The starting design was an 81-residue minibinder of four helices, set against a largely loop-built surface of 2-amino-4-hydroxy-6-hydroxymethyldihydropteridine diphosphokinase from Actinomycetes, an enzyme of folate biosynthesis. All structures and outcomes described here were computed, and none was tested by experiment.

Target sequence: MTDRAPENPAGTADSAVSAVPAVLAFGSNLPGALSGPEEQIRRAAEALAAVDGVVPVSASAMFATPPWGVTDQDEFRNCVLTIRTTLDPLTLLHHCQDLEQAARRVRARHWGPRTLDIDIIDYAGIRSDGRWGEELILPHPWAHQRPFVLVPWLDADPHAVLDGRPVREWLTVCEGQEAGAAGTAEGIRVLPDVRWAP

Starting binder sequence: MTEFELMKLVMEAFEELLREQAERRGMTVEEFDRFVEESEIREEFAELVDQTYDSVRKGGGNIARIRRLFEKAKKLLDRLD

The binder's first helix lay along the target's Trp68, Gly69 and Pro113, and side chains from its first three helices gathered around the target's Trp111. Helix 3 also faced a charged patch, where the binder's Asp50, Asp54, Arg57 and Lys58 paired with the target's Arg104, Arg107, Arg114, Asp117, Glu100 and Asp119. The following loop and helix 4 reached the target's Glu134. Each design was made from the baseline, meaning the best design up to that point, and was compared with it.

The first design carried E3D. In helix 1, the binder's Glu3 had packed against the target's Trp68 and Trp142 and formed a salt bridge with its Arg146. Predicted affinity fell sharply relative to the baseline, and the substitution was dropped. The variant could not be placed reliably on the target, so its contacts were unknown. Aspartate keeps the charge but is one methylene shorter, and it may have been unable to lie along the tryptophans and still reach the arginine.

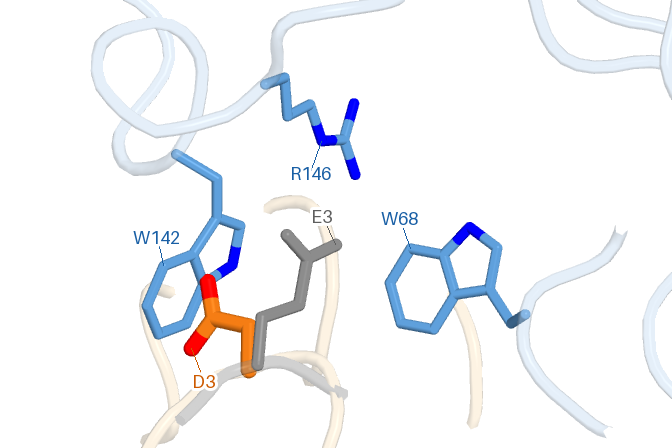
E3D laid onto the earlier design's pose near the target's Trp68, Trp142 and Arg146, with the old side chain gray, the new one orange and target residues blue. Only one of the repeated predictions is pictured each time, with dashes for its possible hydrogen bonds; a bond that most other predictions lack is treated as absent in the text.

E3W replaced the same glutamate, and its pairing with the target's Arg146, with a large aromatic side chain. In silico, this lowered affinity, and Glu3 stayed. The binder shifted so that Trp3 packed against the target's Asn29, Pro67, Trp68 and Phe76. Its Asp33 gained a hydrogen bond to the target's Trp111, but the salt bridge was gone, as were backbone hydrogen bonds from helix 3 to the target's His140 and Trp142. The new packing apparently did not repay the cost of moving the whole binder.

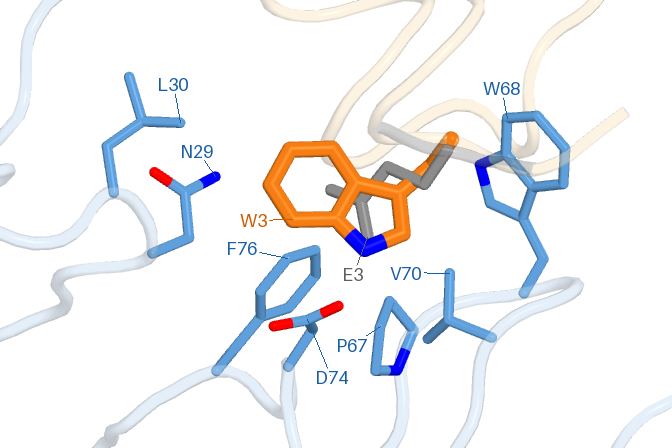
E3W with the old binder laid onto the new pose, among target residues including Asn29, Pro67, Trp68 and Phe76.

F4P changed the neighboring binder residue, Phe4, which had rested on the target's Trp68 and Gly69. The computed verdict was a gain, and this design became the baseline. Pro4 touched only Trp68. Elsewhere, the binder's Asp50 began packing against the target's Arg114, while its Met7 left the target's Pro113. These contacts did not clearly explain the gain. Proline is often tolerated in the first turn of a helix, and the bulky phenyl ring was evidently dispensable.

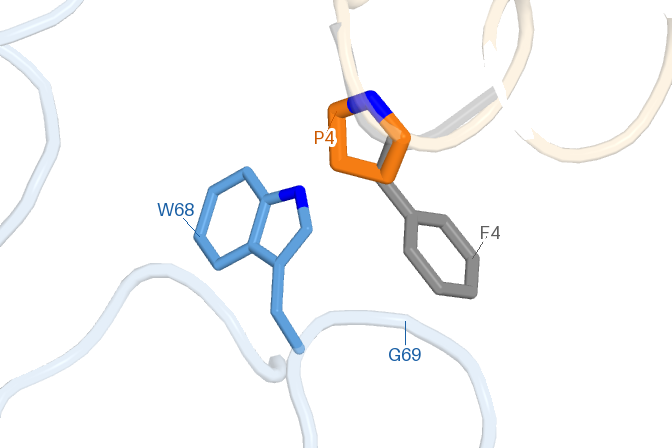
F4P beside the target's Trp68 and Gly69.

V49E put a charge in helix 3, where the binder's Val49 had only grazed the target's Trp111. Predicted binding went down, and valine was retained. Glu49 formed a salt bridge with the target's Arg104, packed against Trp111 and Gly112, and hydrogen-bonded to the Gly112 backbone. However, the binder's Tyr53 lost its hydrogen bond to the Trp111 backbone, and its Glu37 lost contact with that residue. The cost of stripping water from a carboxylate beside the tryptophan, together with these losses, may have outweighed the new interactions.

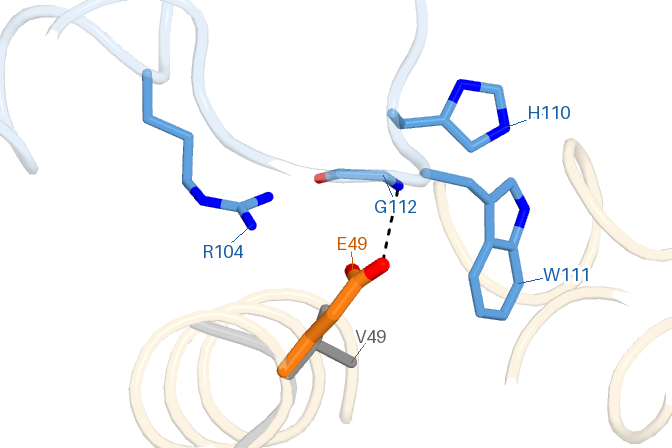
V49E near the target's Arg104, His110, Trp111 and Gly112.

G59L added a side chain at the end of helix 3, where the binder's Gly59 had made a backbone hydrogen bond to the target's Trp142. Modelled affinity increased over the baseline, and the substitution was carried forward alongside F4P. Leu59 packed against the target's Glu134, Leu136 and Ile137 in place of that bond. The binder's Met7 returned to the target's Pro113, while its Arg57 stopped packing on the target's Asp117. Leucine probably helped by covering a nonpolar patch that glycine could not reach, and it also suits a helix better.

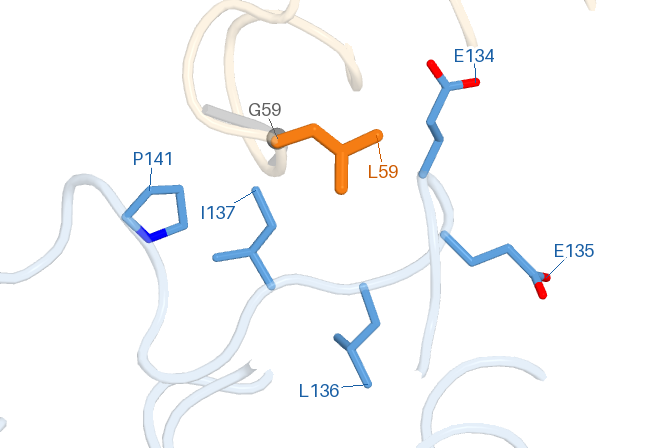
G59L with the target's Glu134, Glu135, Leu136, Ile137 and Pro141.

D33F altered helix 2, where the binder's Asp33 had touched and hydrogen-bonded to the target's His110. The calculation pointed to lower affinity, so the baseline stood. Phe33 spread across the target's Arg109, His110 and Trp111 but could not make the hydrogen bond. Helix 3 picked up salt bridges to the target's Arg104 and Asp119, while the binder's Met7 and Met11 both came away from the target's Pro113. The position seemed to be served better by a polar partner for the histidine than by added bulk.

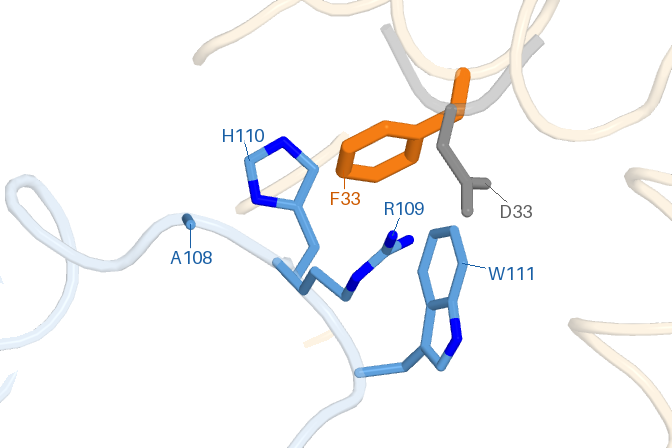
D33F beside the target's Ala108, Arg109, His110 and Trp111.

The next design combined P4A/M11Q/L18A/D33E. The binder's Pro4 had been in light contact with the target's Trp68, Met11 had packed on Val70 and Pro113, Leu18 had packed on Trp111, and Asp33 had hydrogen-bonded to His110. The set was a predicted gain, and all four substitutions entered the baseline.

Ala4 brushed the target's Trp68 and Gly69, and Gln11 stayed on Val70 while adding a hydrogen bond to the Thr71 backbone. Glu33 preserved the bond to the target's His110. Ala18 still touched the target's Trp111, which gained the binder's Phe14, Leu17 and Phe32 as neighbors and lost its Glu37. The smaller residue at position 18 may have let the tryptophan settle among these nonpolar side chains, but no single substitution could be credited.

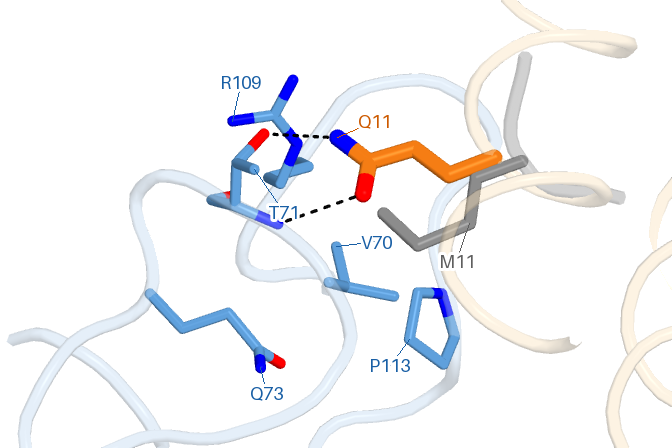
M11Q near the target's Val70, Thr71, Gln73, Arg109 and Pro113.

E15F/E33D/D54E/K58D changed four charged binder residues. Glu15 had paired with the target's Arg109, and Glu33 with its His110. Asp54 had formed a salt bridge with the target's Arg114 while lying near Glu100 and Asp117, and Lys58 had bridged Glu100 and Asp119 and hydrogen-bonded to the Ile118 backbone. Predicted binding dropped steeply, and none of the set was kept. No dependable pose emerged. K58D was a plausible culprit because it put a negative charge where lysine had served two acidic target residues, although its effect was not isolated.

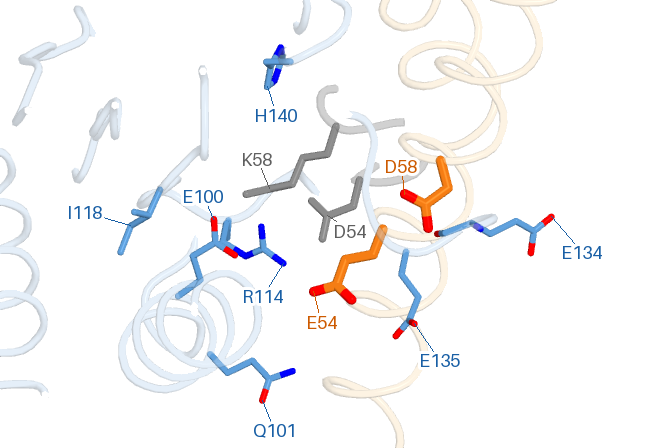
K58D and D54E laid onto the earlier design's pose, near target residues including Glu100, Arg114 and Ile118.

E3Y returned to the binder's Glu3, still lying against the target's Trp68 and Trp142 and paired with Arg146. Computed affinity was far below that of the baseline, which was left as it was. The model found no convincing placement for this variant. Taken with the aspartate and tryptophan results, this suggested that the site needed both the reach and the negative charge of glutamate.

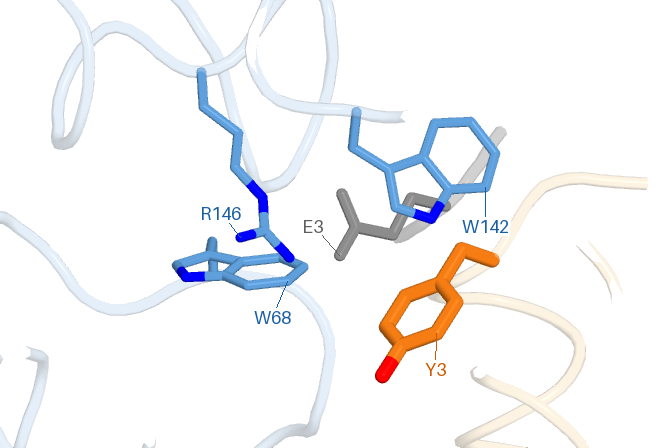
E3Y laid onto the earlier design's pose, with the target's Trp68, Trp142 and Arg146.

N62A trimmed a residue in the binder loop after helix 3, where Asn62 had made only marginal contact with the target's Glu134. In silico, affinity fell by a wide margin, and asparagine was kept. Ala62 had no consistent contact with the target. The salt bridge from the binder's Arg57 to the target's Asp117 disappeared, as did packing of its Leu77 on the target's Trp111. The local contact was too slight to explain such a loss. Asparagine often supports turns and helix starts, so it may have been holding the binder in shape.

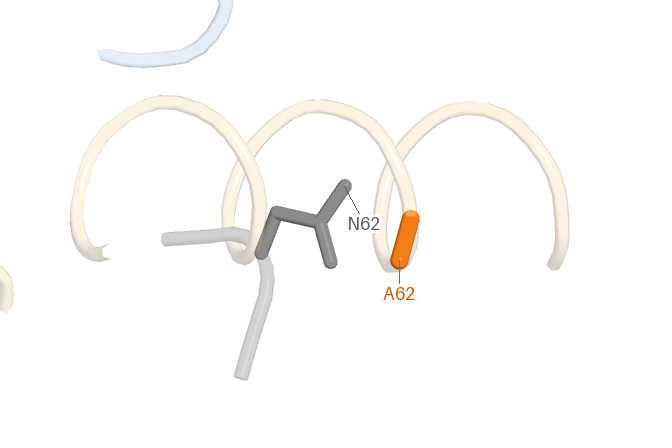
N62A with the old binder laid onto the new pose, and no target residue close enough to be drawn.

E15F was then tried alone, removing the salt bridge between the binder's Glu15 and the target's Arg109. The predicted effect was about neutral, and the baseline did not change. Phe15 packed against the target's His110, perhaps making up for the lost charge pair. E15F by itself therefore did not account for the steep loss with E15F/E33D/D54E/K58D.

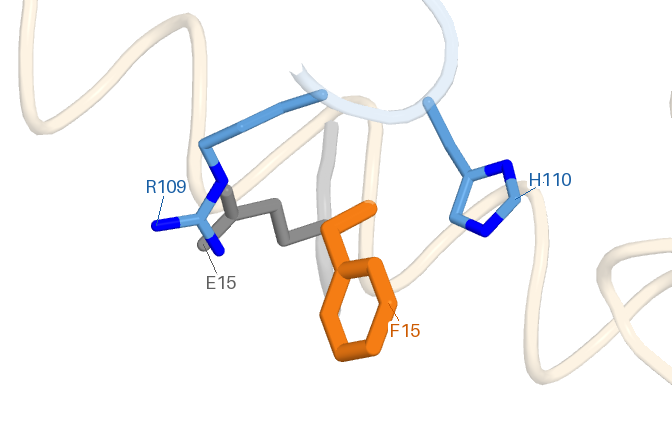
E15F beside the target's Arg109 and His110.

K8R exchanged one positive side chain for another in helix 1, where the binder's Lys8 had skimmed the target's Gly69 and Thr71. Modelled binding stayed about where it was, and the substitution was not adopted. Arg8 made a hydrogen bond to the backbone of the target's Gly69. At the edge of an interface, such a bond competes with water and probably added little.

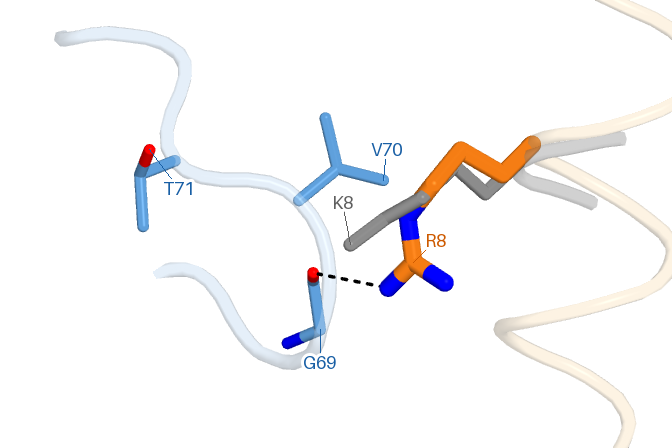
K8R next to the target's Gly69, Val70 and Thr71.

G60F placed a large ring in the binder loop just after Leu59, where Gly60 had lightly touched the target's Pro141 and Trp142. Predicted affinity decreased greatly against the baseline, and glycine stayed. The variant had no trustworthy pose from which to read contacts. There may have been no room for a side chain, or the turn may have needed backbone angles that glycine adopts most easily.

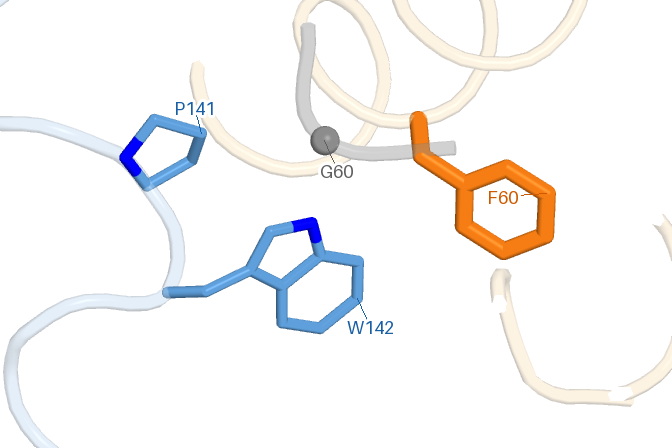
G60F laid onto the earlier design's pose, beside the target's Pro141 and Trp142.

M7E introduced a charge at the binder's Met7, which had packed on the target's Val70 and Pro113. The calculation left affinity essentially unaltered, and methionine was retained. Glu7 made only faint contact with the target's Pro113, but the binder's Arg57 packed against that proline, giving up its packing on Asp117 and its unfavorable closeness to Arg114. The binder's Glu15 also lost its salt bridge to the target's Arg109. These changes may have roughly cancelled.

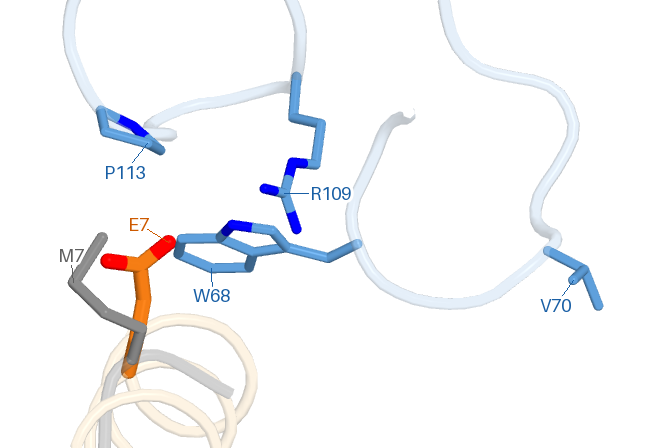
M7E near the target's Trp68, Val70, Arg109 and Pro113.

F14M swapped an aromatic ring for a flexible nonpolar chain at the binder's Phe14, which had packed against the target's Trp111. The computed verdict was neutral, and Phe14 remained. Met14 packed on the same tryptophan, suggesting that nonpolar cover mattered more here than aromaticity. Among small shifts elsewhere, the target's Glu134 gained a hydrogen bond from the binder's Asn62 and lost its salt bridge with Arg65.

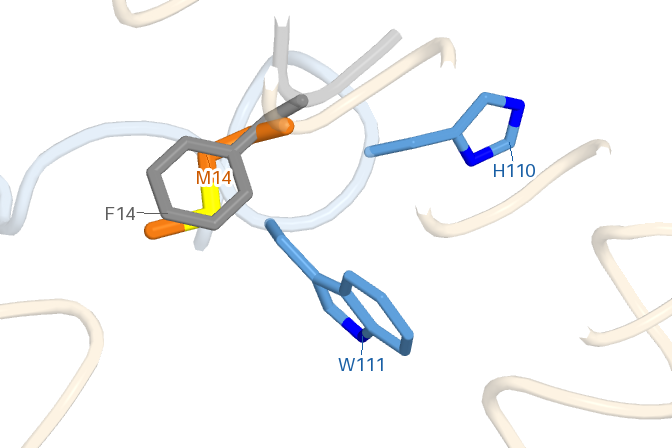
F14M with the target's His110 and Trp111.

The best design overall was the baseline reached with P4A/M11Q/L18A/D33E, which differed from the start by F4A/M11Q/L18A/D33E/G59L. Its predicted binding was far better than that of the starting design, and its interface was modelled with confidence.

Best binder sequence: MTEAELMKLVQEAFEELAREQAERRGMTVEEFERFVEESEIREEFAELVDQTYDSVRKLGGNIARIRRLFEKAKKLLDRLD

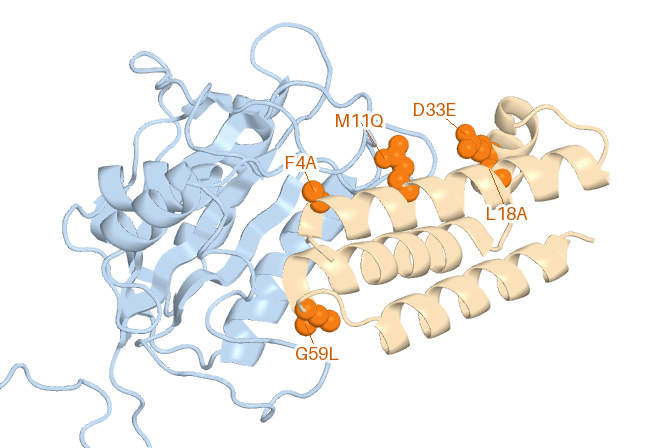
The whole final complex, with the target pale blue, the binder pale orange and the side chains that differ from the start shown as orange spheres.

The predictions favored a binder that surrounded the target's Trp111 with nonpolar side chains, here Phe14, Leu17, Ala18, Phe32, Phe45, Val49 and Leu77, while Tyr53 hydrogen-bonded to the tryptophan's backbone. They also favored leucine at binder position 59 against the target's Leu136 and Ile137, glutamate at 3 to reach Arg146, and an acidic residue at 33 for His110. The best design had a small residue at 4 and a glutamine at 11 bonded to the target's Thr71 backbone. Its helix 3 matched the target's charges, with Asp50 and Asp54 toward the arginines and Arg57 and Lys58 toward the acidic residues, although these four were never varied singly.

Binder positions 7, 8, 14 and 15 each accepted the alternative tried with little predicted change. The predictions argued against shortening Glu3, placing aromatic rings at 3, 33 or 60, putting a carboxylate at 49 beside the target's Trp111, and trimming Asn62. They favored leaving Gly60 and Asn62 intact in the binder's loop, even though both made little contact with the target.